# Designing a minibinder for an FmdB zinc ribbon protein

The target is the regulatory protein FmdB zinc ribbon domain-containing protein from an Acidobacteriota bacterium.

Target sequence: MKNNFAFTHWGCFDCRKSFAKDASDEPRKCPECANLMIDMGAYFEPPRRLNKKRWAVMKVLADYDYRFNTKDSKVYIQNRILQAKNPRVADVIERIELERQRKQDS

Starting binder: QEEKEEKEERLEQIELFAKFIVQEMINNDDINYFKDEKGFEKAYNGVVESDNYKSKIKKLTPKEKKLLKKLALKVYKKKLKKLQ

The two are predicted to dock like this:
């Protein structure tokens, strides 16, 4: 019997905050700035608000359609894409592009 | 095997829920104001009694509610260490 509490982390990249809301196909606006938020998934670990570098990295992931929807996707992103505690945006983009090439060559 | 998988999924959901509660406390700036266990308890109760959380908390057994609070405190303490 499945008992789903149904929250996900909705990220506002303008405020660098995350809000708990149910998953939805409808867009959700940030309660503080009204900009559209992104459903980053239930396993997303929101960075601290003042960690601008980490939020920029998360934005790159979001723009490339990476989501933390499962425990496995969180592990994959960490091990294959992020690889370090504080990766640079340029390195994350490079690794994403390499992963795309690797999957295409398979 | 199906019963074991359902129990594991429910525990995972409670663990995630604890993280959501602590994120709400951070959003409220509670982590800067609540440096001890009395402060944690006040902030925690504020979140779990809020409209967004109340109906979801009601779905838990008393044992699960105690576990949720314990896990939330663990996550909270970890977040405090990172703030120094």
């Amino acid at each position: 019997m499945k008992n789903n509490f149904a929250f996900t982390h909705w990220g506002c990249f303008d405020c660098r905050k995350s809000f708990a809301k149910d998953a939805s196909d409808e867009p959700r606006k940030c309660p503080e700035c009204a900009n559209l938020m992104i459903d980053m998934g239930a396993y997303f670990e929101p960075p601290r608000r003042l960690n601008k570098k980490r939020w920029a990295v998360m934005k790159v992931l979001a723009d490339y359609d990476y989501r933390f929807n499962t425990k496995d996707s969180k592990v994959y992103i960490q091990n294959r894409i992020l690889q370090a505690k504080n990766p640079r945006v340029a390195d994350v983009i490079e690794r994403i592009e390499l992963e795309r090439q690797r999957k295409q060559d398979s | 095997q199906e019963e074991k998988e359902e129990k594991e999924e429910r525990l995972e959901q409670i663990e995630l829920f604890a993280k959501f509660i602590v994120q709400e406390m951070i959003n409220n700036d509670d982590i800067n104001y609540f440096k001890d266990e009395k402060g944690f308890e006040k902030a925690y109760n504020g979140v779990v009694e809020s409209d967004n959380y109340k109906s979801k908390i009601k779905k838990l057994t008393p044992k699960e509610k105690k576990l949720l609070k314990k896990l939330a405190l663990k996550v909270y303490k970890k977040k405090l260490k990172k703030l120094q």

All structures and binding outcomes here are predictions from modelled complexes, not measurements.

## The first helix and its neighbours

Binder F17 packs on target F7, and binder Q23 on target P46. True or false: F17A+Q23E binds about as well as the starting design, our first template?

False; predicted binding is far worse. The pose shifts: A17 rests on target F5, E23 only grazes target H9 and P46, and the binder's K19 loses its salt bridge to target E45. Alanine may be too small to cover F7, though either substitution could be responsible.

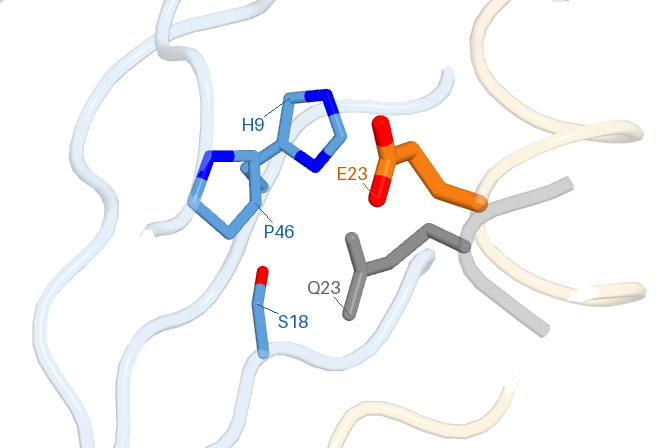
Q23E beside target H9, S18 and P46, with the old side chain gray, the new one orange and target residues blue. The close-ups each come from a single predicted structure, whose polar contacts are dashed; the text follows the consensus of the predictions, so the two can differ.

Binder E12 hydrogen-bonds to and packs on target Y43, L60 touches target F5, and K59 has no steady partner. Is complex formation favoured or disfavoured by E12L+K59R+L60Y?

Disfavoured, the model suggests. None of the new side chains keeps a steady target contact. Leucine cannot replace glutamate's hydrogen bond, and the lost packing on F5 may add to the cost.

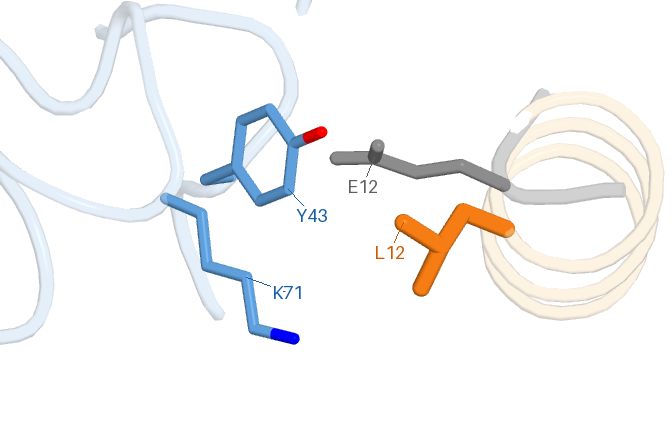
E12L with target Y43 and K71.

Binder Q13, Y53 and L83 pack on target F5, F7 and R48, respectively. Can you tell me whether Q13K+Y53F+L83Y improves or worsens binding?

It improves predicted binding, and this candidate becomes the template. All three contacts persist, K13 also reaches target N3, and binder E12 gains a salt bridge to target K71. That charge pair may help, but no one substitution can take the credit.

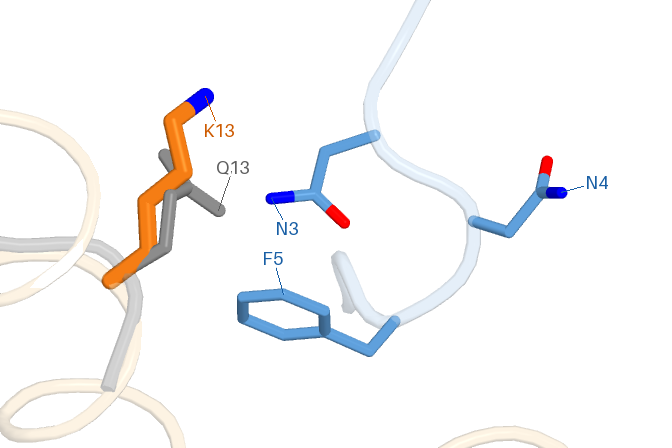
Q13K with target N3, N4 and F5.

## The hydrophobic centre

Binder L16 lies against target A42 and Y43, and binder F17 against target F7. Does the L16T+F17I variant hold on more tightly?

Seemingly not; its predicted grip loosens greatly, and no reliable bound arrangement emerges. Both new residues branch at the beta carbon, which suits helices less well, and threonine is also shorter and more polar than leucine. Either effect might disturb the packing.

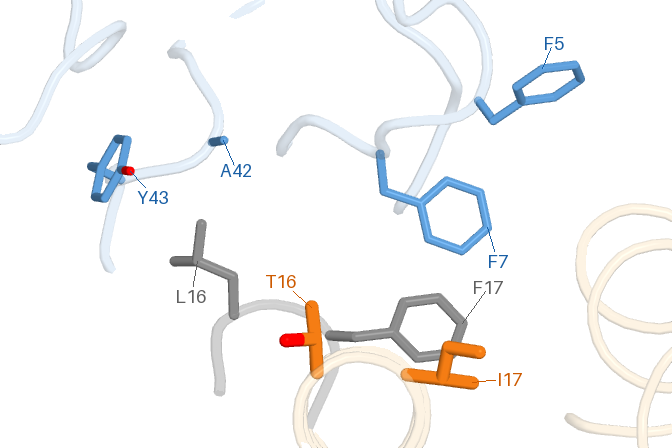
F17I and L16T with target F5, F7, A42 and Y43.

Binder K13 touches target N3 and F5, while binder F20 nestles among target F7, T8, H9, A20 and A42. Is K13I+F20H likely to strengthen binding?

No, it is predicted to weaken it sharply. I13 keeps only F5. H20 hydrogen-bonds to target H9 and the F7 backbone but loses A42. Those bonds may not repay the cost of burying a more polar ring.

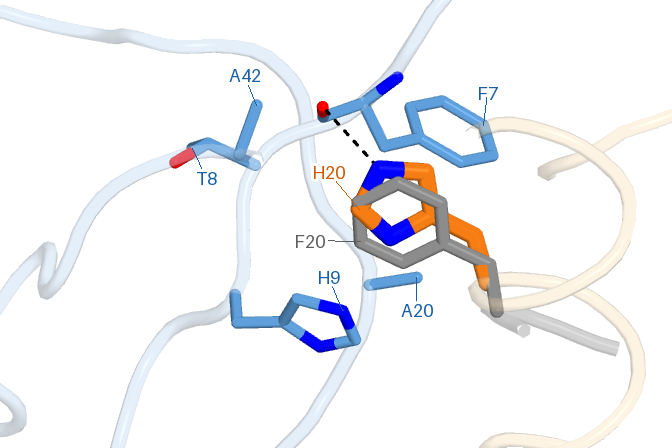
F20H among target F7, T8, H9, A20 and A42.

Binder F17 packs on target F7, and the backbone of binder K82 hydrogen-bonds to target R48. Should F17L+K82E go into an affinity-maturation round?

Yes; it boosts predicted binding and becomes the template. L17 still packs on F7, but E82 has no steady partner and the salt bridge from binder E12 to target K71 disappears, so the contacts do not explain the gain. Leucine may offer bulk that alanine lacks without isoleucine's beta branch.

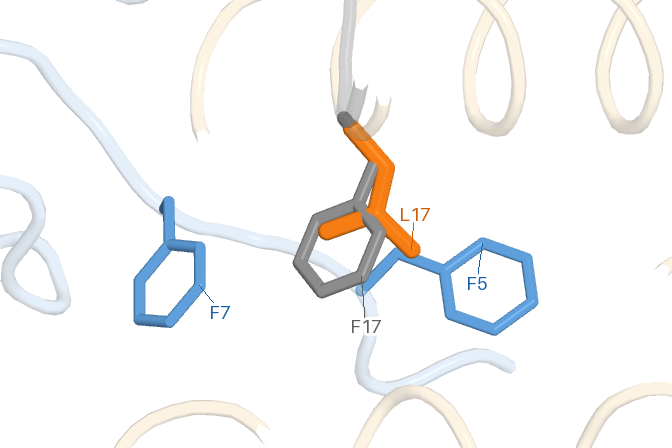
F17L beside target F5 and F7.

Binder L16 covers target A42 and Y43, F53 packs on target F7, and N32 has no lasting contact. True or false: L16N+N32D+F53L and the template bind about equally?

False; the candidate is computed to bind far worse, with no trustworthy placement on the target. Asparagine puts a polar amide against a nonpolar patch, a plausible cause, although losing the ring at position 53 could also matter.

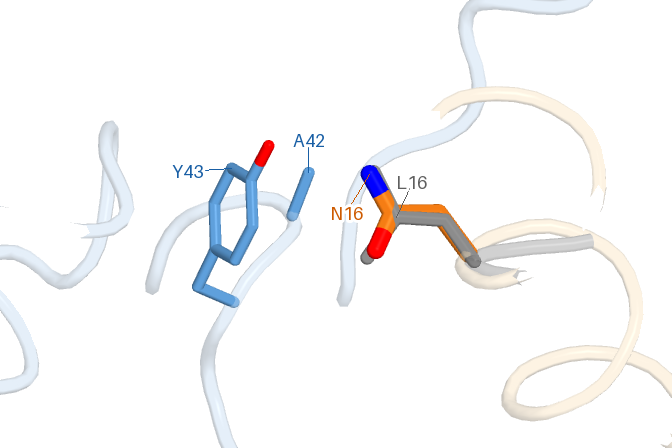
L16N, overlaid on the template's pose, with target A42 and Y43.

Binder I14 brushes target F5, F20 sits between target F7, T8, H9, A20 and A42, and Q23 meets target P46. Does I14V+F20L+Q23H favour or disfavour complex formation?

It strongly disfavours it in the prediction, which finds no convincing docked position. Leucine may underfill the space that the flat phenyl ring occupies, but the other substitutions cloud that reading.

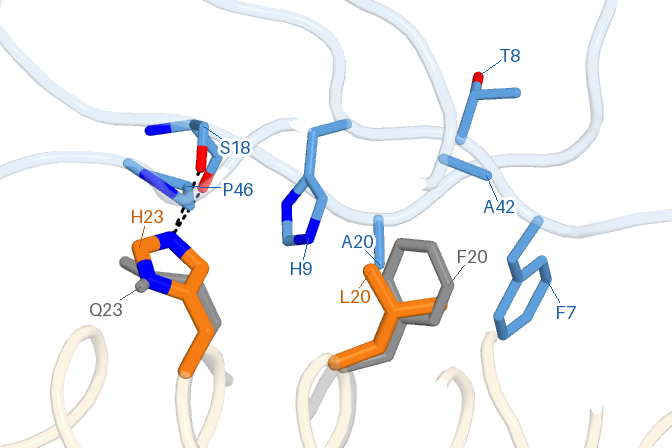
F20L and Q23H with target F7, T8, H9, S18, A20, A42 and P46.

Binder F20 fills that same site, N27 hydrogen-bonds to the target S18 backbone, and Y83 packs on and makes a backbone hydrogen bond to target R48. Does F20W+N27Y+Y83D improve or worsen binding?

It worsens predicted binding greatly, leaving the complex too uncertain to read contacts from. Tryptophan may be too large for the site, and the other substitutions replace side chains that already have partners.

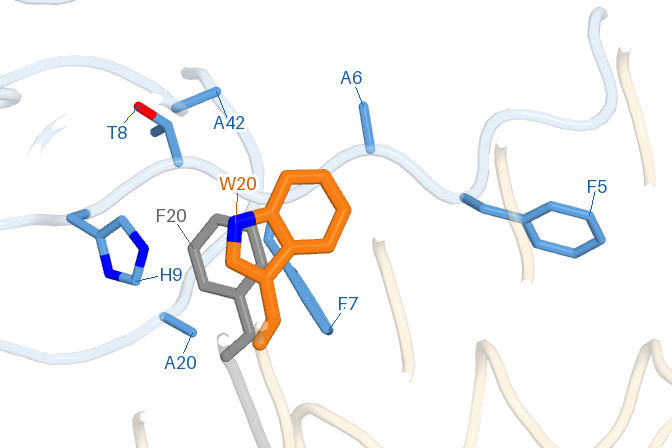
F20W with target F5, A6, F7, T8, H9, A20 and A42.

## Around target H9 and S18

Binder Q23 packs on target P46, and binder K59 on target N4. Does the Q23N+K59L variant grip the target more tightly?

Seemingly yes; predicted binding improves, making this the template. N23 packs on target H9 and hydrogen-bonds to both the backbone and side chain of target S18. L59 touches target N4 and F5, and binder E12 and D30 form salt bridges with target K71 and R49, respectively. The shorter amide appears well placed for S18, though leucine's packing may share the credit.

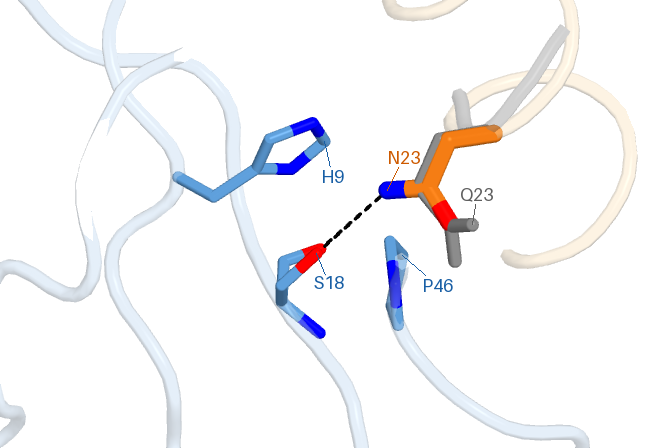
Q23N with target H9, S18 and P46.

Binder N23 engages target H9 and S18, whereas E9 has no steady partner. Is E9D+N23S likely to strengthen binding?

No, the model has it binding much more weakly. D9 stays unpartnered, and S23 only skims target H9 and P46. The salt bridge from binder D30 to target R49 also goes. Serine is probably too short to reproduce asparagine's bonds to S18.

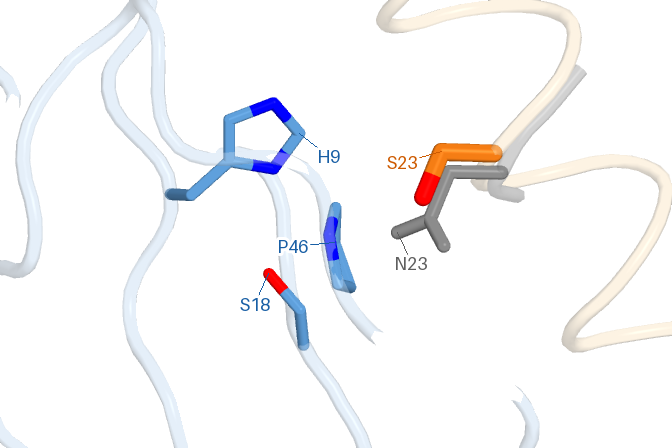
N23S with target H9, S18 and P46.

## The central site and the binder's loop

Binder K13 rests on target F5, and binder F20 on target F7, T8, H9, A20 and A42. Does K13L+F20Y belong in an affinity-maturation round?

No; it undermines predicted binding. L13 retains F5, and Y20 keeps all its neighbours while hydrogen-bonding to the target F7 and A42 backbones. However, binder F53 loses target A20, and binder K56 loses its bond to the target A6 backbone. Accommodating the hydroxyl may displace the binder's third helix.

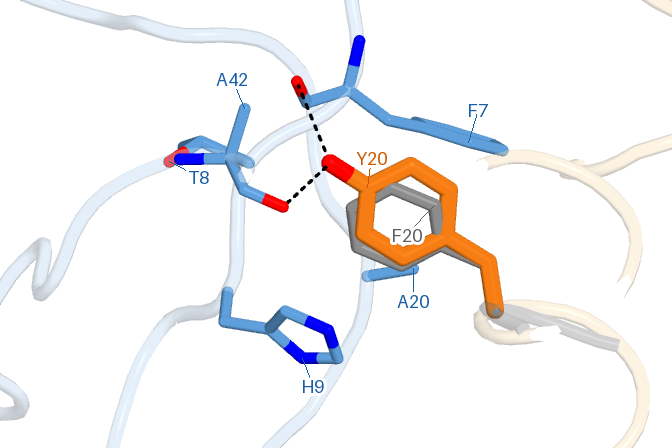
F20Y among target F7, T8, H9, A20 and A42.

Binder D30 forms a salt bridge with target R49, and D51 has no lasting contact. True or false: D30E+D51E and the template bind about equally?

True, as modelled, so the template stays. E30 keeps the salt bridge and E51 remains unpartnered. The loop and the long arginine can probably absorb an extra methylene.

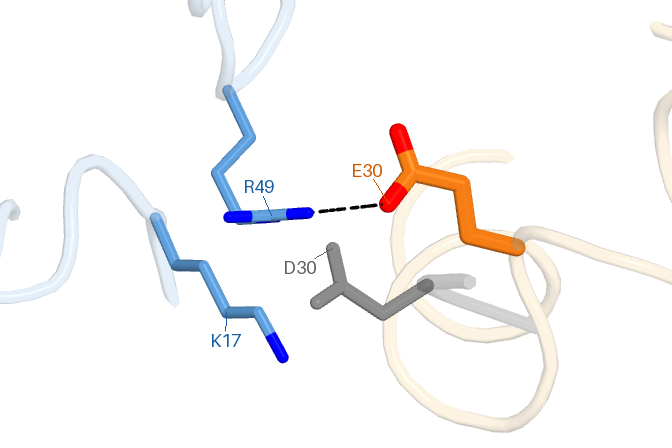
D30E with target K17 and R49.

Binder N23 and N27 both hydrogen-bond to target S18, and N23 also packs on target H9. Is complex formation favoured or disfavoured by N23F+N27I?

Strongly disfavoured, by prediction. The binder adopts a different pose, with F23 on target Y76, I77, D91 and R95, and I27 on target A84 and P87. Neither side chain can hydrogen-bond to S18, which likely removes an anchor for the original pose.

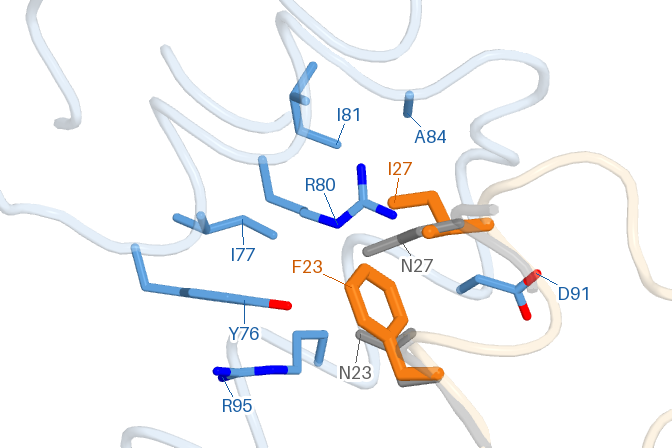
N23F and N27I, with the template overlaid, near target Y76, I77, R80, I81, A84, D91 and R95.

Binder F20 occupies its site beside target F7 and A42, D30 pairs with target R49, and Y33 has no steady partner. Can you tell me whether F20Y+D30M+Y33N helps or harms binding?

It harms predicted binding. Y20 again bonds to the target F7 and A42 backbones, and binder F53 again loses target A20. Neither M30 nor N33 holds a contact. The repeat casts suspicion on tyrosine, though the lost salt bridge may contribute.

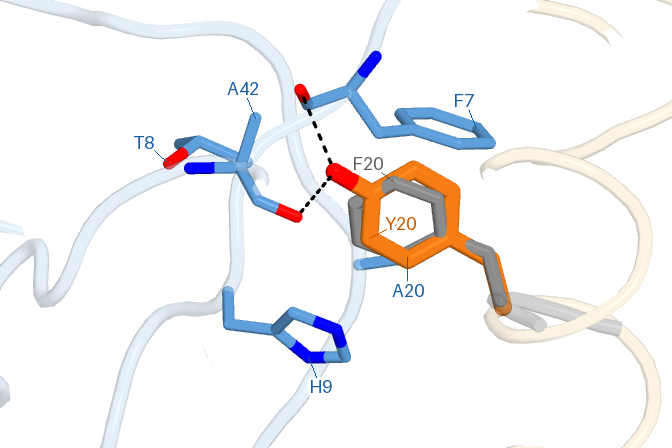
F20Y with target F7, T8, H9, A20 and A42.

Binder L16 covers target A42 and Y43, N23 engages target H9 and S18, and Y33 makes no steady contact. Does the L16V+N23E+Y33W variant hold on more tightly?

Seemingly not; its computed grip is far looser. V16 keeps only Y43, E23 hardly reaches H9, and W33 finds no partner. Binder K19 also loses its salt bridge to target E45. Valine seems too short, and glutamate, lacking an amide donor, seems unable to stand in for asparagine.

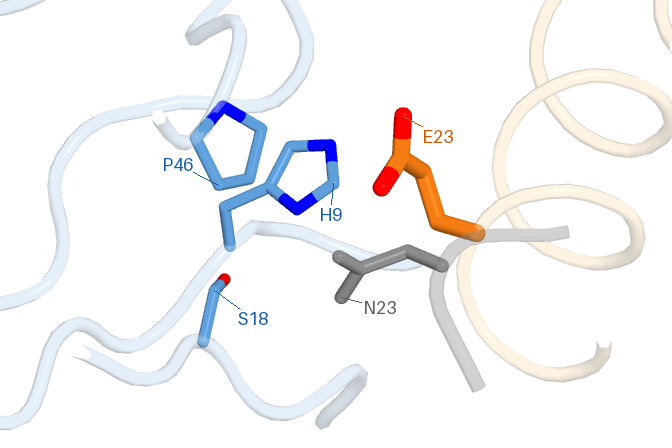
N23E with target H9, S18 and P46.

## What the target wants

The best design is the Q23N+K59L candidate, carrying Q13K+F17L+Q23N+Y53F+K59L+K82E+L83Y in all. It is predicted to bind far better than the start, with a confidently modelled interface.

Final binder: QEEKEEKEERLEKIELLAKFIVNEMINNDDINYFKDEKGFEKAYNGVVESDNFKSKIKLLTPKEKKLLKKLALKVYKKKLKEYQ

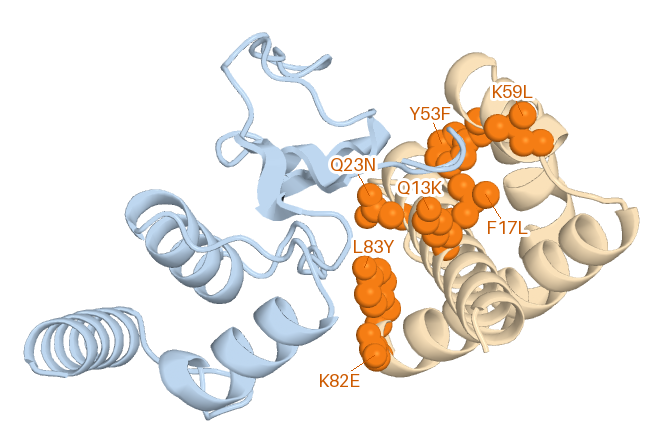
The final complex, with the target pale blue, the binder pale orange and side chains that differ from the start as orange spheres.

The predictions favour a hydrophobic centre: binder F20 among target F7, T8, H9, A20 and A42, binder L16 over target A42 and Y43, and binder L17 and F53 against target F7. Binder K13, L59 and L60 pack around target F5.

Around that centre, they favour asparagines at binder positions 23 and 27 for target S18, binder E12 for target Y43 and K71, binder K19 for target E45, and either acid at binder position 30 for target R49.

Substitutions always come in groups here, so individual effects are inferred. Even so, the predictions argue against shortening binder L16, putting alanine or isoleucine at 17, replacing F20 even with a ring that adds hydrogen bonds, or giving up the amide at 23.